# Mutating a minibinder against a RusA family nuclease

The binder covered an exposed strand edge, the helix beside it and the long C-terminal tail of its target, a RusA family crossover junction endodeoxyribonuclease from Chloroflexota (possibly one domain of the protein). All structures and effects on binding were computed, and none has been tested by experiment.

Target sequence: MQEQMAGQDGERKHRTSQRPPHLCLTLPLPPSINEQYATVNGHRVSTAVARRFKKQVLAQIHTLEQQGTLDEALLSQFQHSYLALSLDFYFTTPLRRDLDGGLKITQDVICEGLRLNDNRVVDIHLIKHIDPLQPHLLVELEAIPKSDWHFDKEYVLLP

Starting binder, 85 residues: MKELKRAPVSSGEEFPLPDDFSVTPKYANDPNKVEIIIRNKGEELISKRSSPEGHPKRFVLRFQAGDRKYKVLIENGEAVLYLEN

Structure prediction before any mutation:
């Protein structure tokens, strides 16, 4: 009861289109496949670059939990839904590389931070952009209602 | 809305578009998964993938090049490319 009223005087209720539960993150670009693992004494170990990326992602998720943006209700909705994952890669140059080189490490760490089984991610969009000033990765995760897929309605803009 | 191209997903046919764009609906390496790839001059710009665990009856990608709005629809093993404006 108290939580509904504590911020009401300073907030306006907004009517927005009915969007499914979703989460948006702005992350650094993931390391390339060649940068994710090294062989040490015949064993594959995570590189420092890969560990740093994962730490950065987990820290952002933790911050969202502390801020209340990512609350128990949203987490439960993700945990009980099929999910759509969209990755918009903003590279500094138009280098030729496979778009999915950063997918697994990104999906794994997001699912780790949200305590999700990754087999519930059933719709994946990978989109390449160029931003010479600010390389980054935009991540959007959305719970898919069985009859209404939000991502199917929006147009991806080509350069 | 106008139908531009139609082909079985199993064909892997690449649909050419103006300005050296193309759309390739296909099955991924796993024959139970579908993929729509958009390229420009051979470079992949967009890849949308679906897993059968999601049980999708329709698999859709909308994209826009300049003023042209497109939709790729995959249903029942058939891929159809539409111009929506």
């Amino acid at each position: 009861m108290q939580e509904q009223m504590a911020g009401q005087d300073g907030e306006r209720k907004h009517r927005t289109s009915q969007r499914p539960p979703h989460l948006c993150l702005t992350l650094p670009l993931p390391p390339s496949i060649n940068e994710q693992y090294a062989t040490v004494n015949g064993h594959r170990v995570s590189t420092a670059v890969a560990r740093r990326f994962k730490k950065q992602v987990l820290a952002q998720i933790h911050t969202l939990e502390q801020q209340g943006t990512l609350d128990e209700a949203l987490l439960s909705q993700f945990q009980h839904s099929y999910l759509a994952l969209s990755l918009d890669f903003y590279f500094t140059t138009p280098l030729r590389r496979d778009l999915d080189g950063g997918l697994k490490i990104t999906q794994d760490v997001i699912c780790e931070g949200l305590r999700l089984n990754d087999n519930r991610v059933v719709d994946i969009h990978l989109i390449k952009h160029i931003d010479p000033l600010q390389p980054h990765l935009l991540v959007e995760l959305e719970a898919i209602p069985k009859s209404d897929w939000h991502f199917d309605k929006e147009y991806v803009l080509l350069p | 809305m106008k139908e531009l191209k139609r082909a079985p997903v199993s064909s892997g046919e690449e649909f050419p578009l103006p300005d050296d764009f193309s759309v390739t609906p296909k099955y991924a390496n796993d024959p139970n998964k579908v993929e729509i790839i958009i390229r420009n001059k051979g470079e992949e710009l967009i890849s949308k993938r679906s897993s059968p665990e999601g049980h999708p009856k329709r698999f859709v990608l909308r994209f826009q090049a300049g003023d042209r709005k497109y939709k790729v629809l995959i249903e029942n093993g058939e891929a159809v490319l539409y111009l929506e404006n």

Binder strand 5 paired with the target strand spanning D123 to K128, and binder strand 6 with the tail at V156 and L158. All mutations were in the binder, and each mutant was made from and compared with the best design so far.

## The paired strands

In F63R/Q64D, the original F63 had packed on target V156 and L158, while Q64 had made backbone hydrogen bonds to both and rested on Y155 and L157. The pair was expected to lower affinity. No reliable complex emerged, perhaps because two charges suited this hydrophobic stretch poorly.

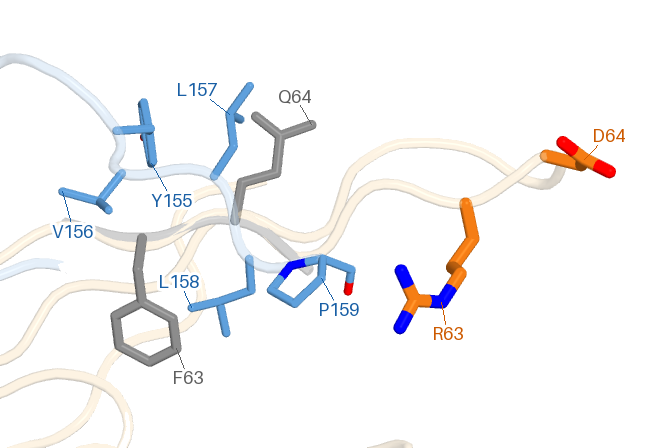
F63R/Q64D overlaid on the earlier pose near target Y155 to P159, with old side chains gray, new ones orange and target residues blue. Here and below, any dashes link polar atoms that lie close in one sampled model; some don't hold up in repeat predictions, and the text doesn't count them.

E43R/S51E/E53D/G54A changed both ends of strand 5. E43 had formed a salt bridge with target K128, S51 had bonded to the V122 backbone, and E53 and G54 had grazed Y82. This variant was predicted to bind much less strongly. Its placement was uncertain, leaving the cause unresolved.

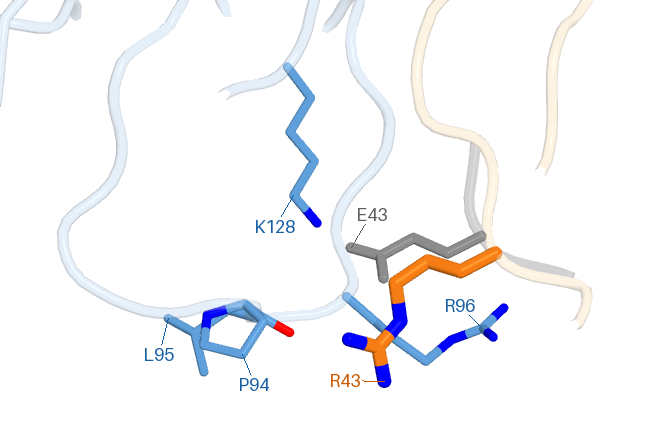
E43R overlaid on the earlier pose near target R96 and K128.

Next came E44V/S47L/R49Y/R62W. E44 had brushed target L99 and K128, S47 had paired with L126, and R49 had bonded to the I124 backbone and formed a salt bridge with D100. R62 had hydrogen-bonded to the D152 and V156 backbones and lain against K153 and Y155. With these mutations, modelled binding was far poorer. No convincing arrangement was found, plausibly because both arginines' polar contacts were forfeited.

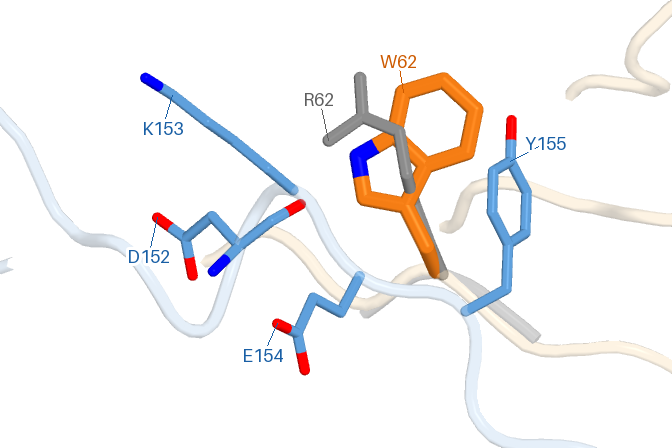
R62W overlaid on the earlier pose near target D152 to Y155.

R49S/Q64I replaced the partner of target D100 and the glutamine lying along Y155 and L157. It was expected to lower affinity sharply, and gave no dependable pose. Serine could not replace the salt bridge, though isoleucine may also have contributed.

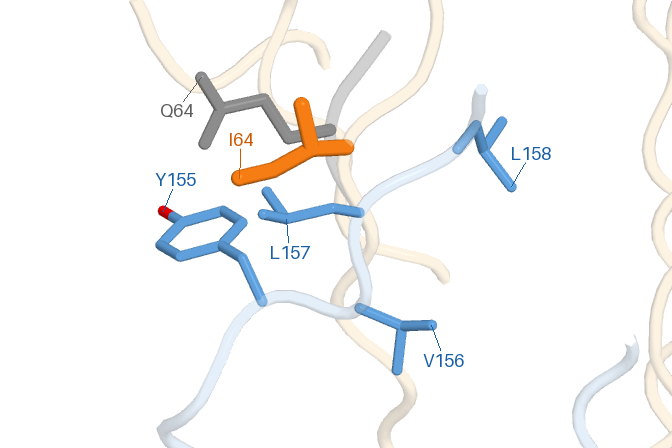
Q64I overlaid on the earlier pose near target Y155 to L158.

## The margins of the strands

In E43I/F59H/V60G/A65L, E43 had paired with the charge of target K128, while F59, V60 and A65 had only skimmed D123, D152 and L158, respectively. The variant was predicted to bind less strongly. I43 packed on K128 and L65 on L158, but H59 and G60 made no lasting contact, and Q64 left Y155. New contacts from G42 to target R96 and R58 to D123 apparently did not compensate. Glycine may also have loosened strand 6.

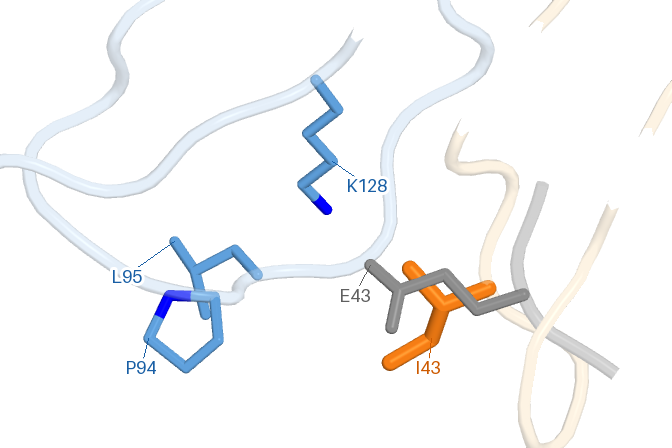
E43I near target P94, L95 and K128.

Before L45V/P56A/R62Q/E84K, L45 had paired with target K128 and packed on P159, P56 had lacked a steady partner, R62 had held the tail, and E84 had hydrogen-bonded to Y155. Computed binding was much poorer after the change. The complex was poorly defined, possibly because two contacts around Y155 were disturbed together.

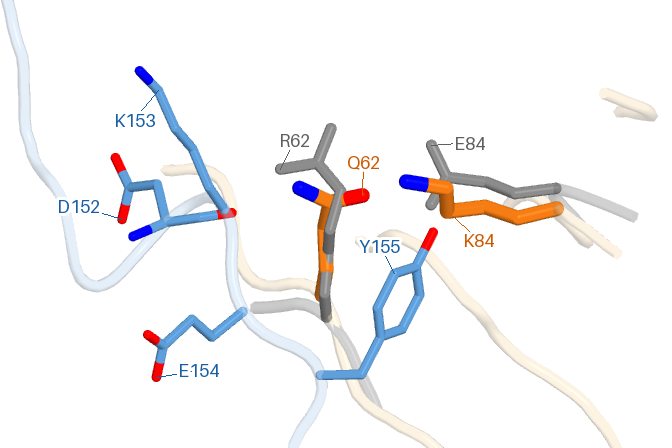
R62Q and E84K overlaid on the earlier pose near target D152 to Y155.

## Along strand 5

E44P/L45Y/I46L/R49K altered residues that had faced target L99 (E44, lightly), K128 and P159 (L45), I127, V156 and L158 (I46), and D100 and I124 (R49). The set was expected to raise affinity and became the best design so far. P44 packed on L99, Y45 added packing on K128, and L46 kept the same partners. K49 retained the salt bridge and reached L103. The extra packing with charge preserved may have outweighed Q64 leaving Y155 and binder E35 approaching the like-charged D100.

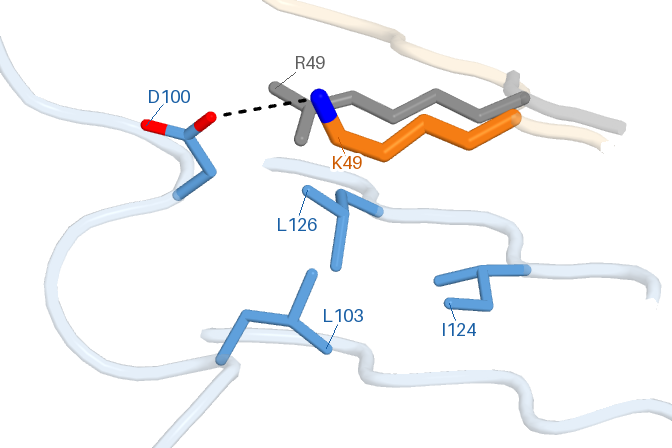
R49K near target D100, L103, I124 and L126.

K48F/R62F put aromatics in place of two basic residues. K48 had formed salt bridges with target D123 and D152 and hydrogen-bonded to H125, and R62 had bonded to the D152 backbone. This variant was predicted to bind far less strongly. It could not be placed with confidence, consistent with an acidic patch needing charged hydrogen-bond donors.

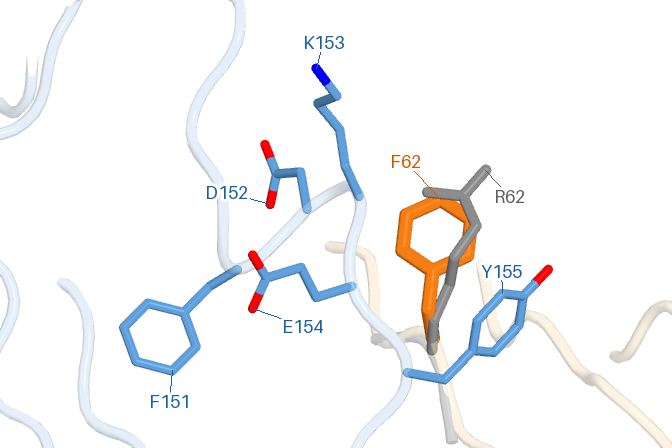
R62F overlaid on the earlier pose near target F151 to Y155.

Y45L/K48R changed the tyrosine on target K128 and P159 and the lysine between D123, H125 and D152. Modelled binding was better, and both mutations were carried forward. R48 kept the lysine's contacts, and L45 gave up packing on K128. Elsewhere E53 settled on target Y82 and K49 left L103. Arginine's broader charged group may have suited the two aspartates, but the contacts did not clearly explain the gain.

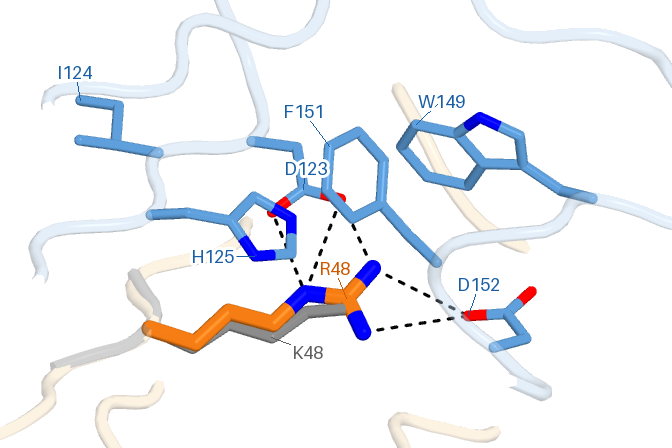
K48R near target D123, H125, W149, F151 and D152.

## Around L158 and the binder loop

In F21L/S51V/E53Q/F63S, both phenylalanines had packed on target L158, F63 also on V156, while S51 had bonded to V122 and E53 had rested on Y82. The mutations were expected to lower affinity greatly. No trustworthy pose remained, perhaps because the smaller side chains left L158 poorly covered.

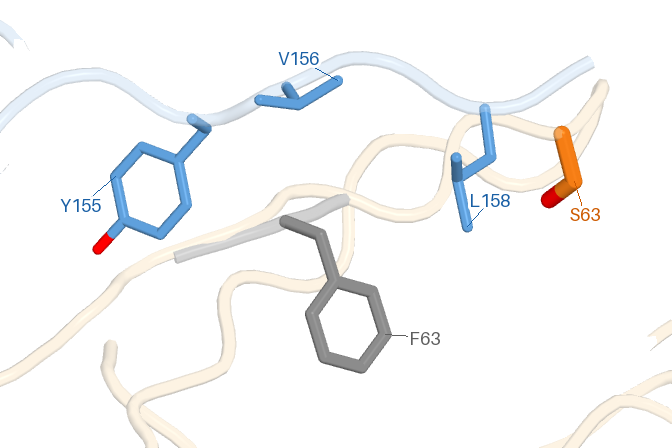
F63S overlaid on the earlier pose near target Y155, V156 and L158.

For A7S/E43R/L45Y/K49R, A7 had made no stable contact, E43 and K49 had formed salt bridges with target K128 and D100, and L45 had paired with K128 and touched P159. The variant was predicted to bind more strongly and became the best design so far.

Strand 5 slid by two residues, so that Y45, S47 and R49 paired with target L126, I124 and V122. Y45 packed on I127, L158 and P159 as L46 turned to H125, and R49 hydrogen-bonded to Q107. R43 lay against K128 despite their like charges, and S7 stayed out of contact. The new register may have packed better, but no single mutation could be credited.

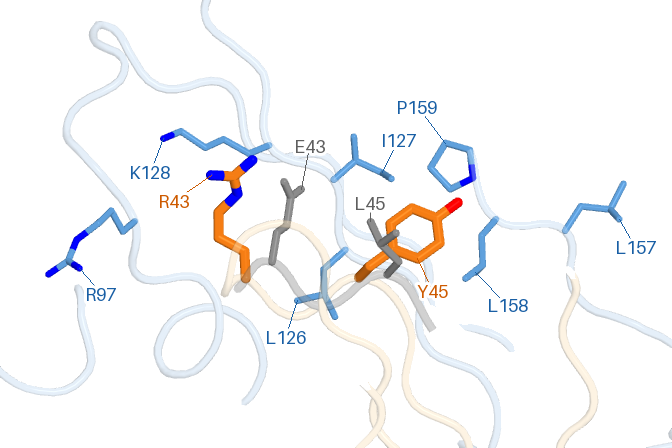
L45Y and E43R near target L126 to K128 and L157 to P159, with the old binder overlaid on the new pose.

F21M/R43M/E53K/R62V replaced F21 on target L158 and P159, R43 on K128, E53 in a salt bridge with K146, and R62 on D152, Y155 and V156. Computed binding was far poorer. The pose shifted again. M43 still packed on K128, and V62 touched Y155 and paired with E154 and V156, but the D152 bond and K146 salt bridge were gone. M21 hardly reached L158, and I38 and Y45 came off it, suggesting that the hydrophobic cluster had opened.

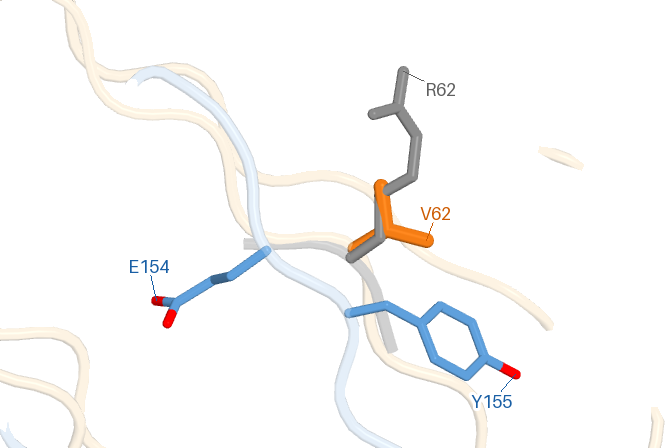
R62V near target E154 and Y155, with the old binder overlaid on the new pose.

## The tail and its acidic patch

In F21W/R48F, F21 had covered target L158 and P159, and R48 had formed a salt bridge with D123 while packing on W149 and F151. The pair was expected to lower affinity substantially, and no clear binding mode appeared. Phenylalanine could not balance D123, and tryptophan may have crowded the cluster.

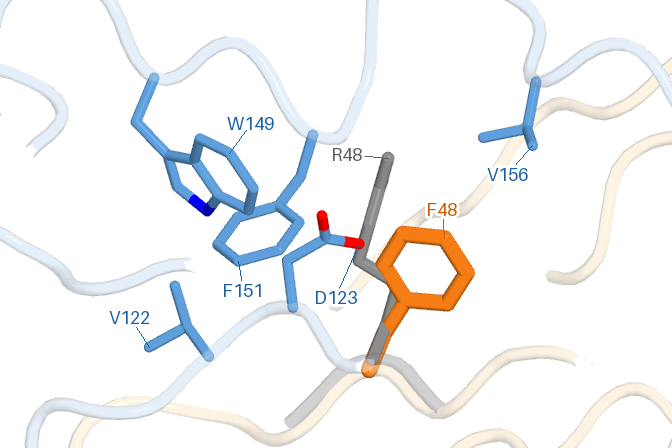
R48F overlaid on the earlier pose near target D123, W149 and F151.

L46E/R48E/S51P/V60I changed the residues on target H125 and V156 (L46), D123 (R48), Y82 (S51, by a hydrogen bond) and D152 (V60). This variant was predicted to bind much less strongly. Its position was unresolved, and repulsion from the target's aspartates was a plausible cause.

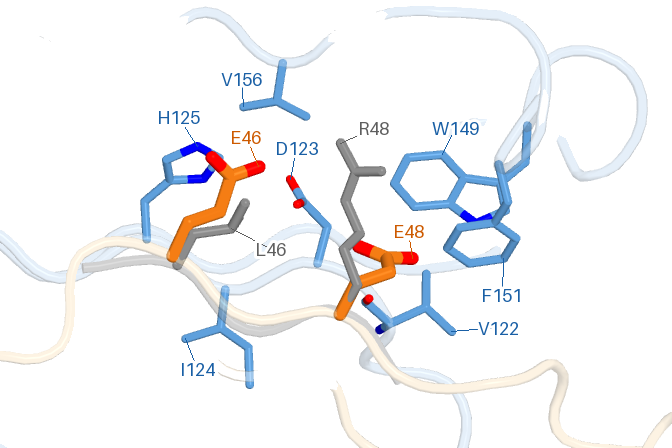
R48E and L46E overlaid on the earlier pose near target D123, H125 and V156.

In E53Q/R62E/Q64N/Y70F, E53 had paired with target K146, R62 and Q64 had lined the tail, and Y70 had grazed Y155. With these mutations, modelled binding was much poorer. No credible complex formed, perhaps because E62 brought negative charge toward D152 and could not donate arginine's hydrogen bond.

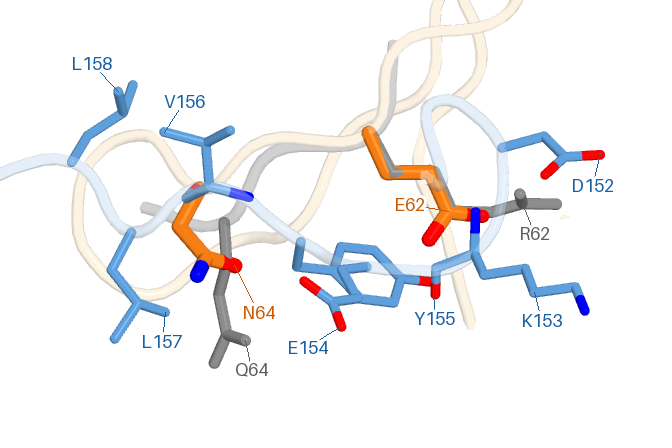
R62E and Q64N overlaid on the earlier pose near target D152 to L158.

## What this target wants

The best design overall came from the A7S/E43R/L45Y/K49R mutant and differed from the start by A7S/E43R/E44P/L45Y/I46L/K48R. Its interface was modelled with confidence, and it was predicted to bind far better than the starting design.

Final binder: MKELKRSPVSSGEEFPLPDDFSVTPKYANDPNKVEIIIRNKGRPYLSRRSSPEGHPKRFVLRFQAGDRKYKVLIENGEAVLYLEN

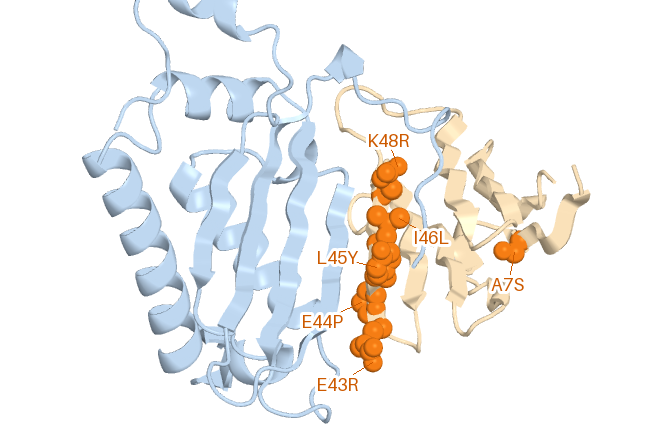
The final complex, with the target pale blue, the binder pale orange and side chains that differ from the start as orange spheres.

The predictions favored two backbone pairings: binder positions 45, 47 and 49 along target L126, I124 and V122, and positions 62 and 64 along V156 and L158. They favored hydrophobic cover for target V156, L158 and P159 from binder F21, I38, Y45, L46 and F63. Position 48 wanted a long basic side chain facing target D123, and position 49 accepted lysine or arginine. Binder R62 and Q64 suited the tail, while S51 and E53 met target Y82 and K146.

Mutations always came in groups, so these preferences remained inferences. The predictions argued against aromatic or acidic residues at binder position 48, loss of the positive charge at 49, polar residues at 63, and replacing F21, S51, R62 or Q64.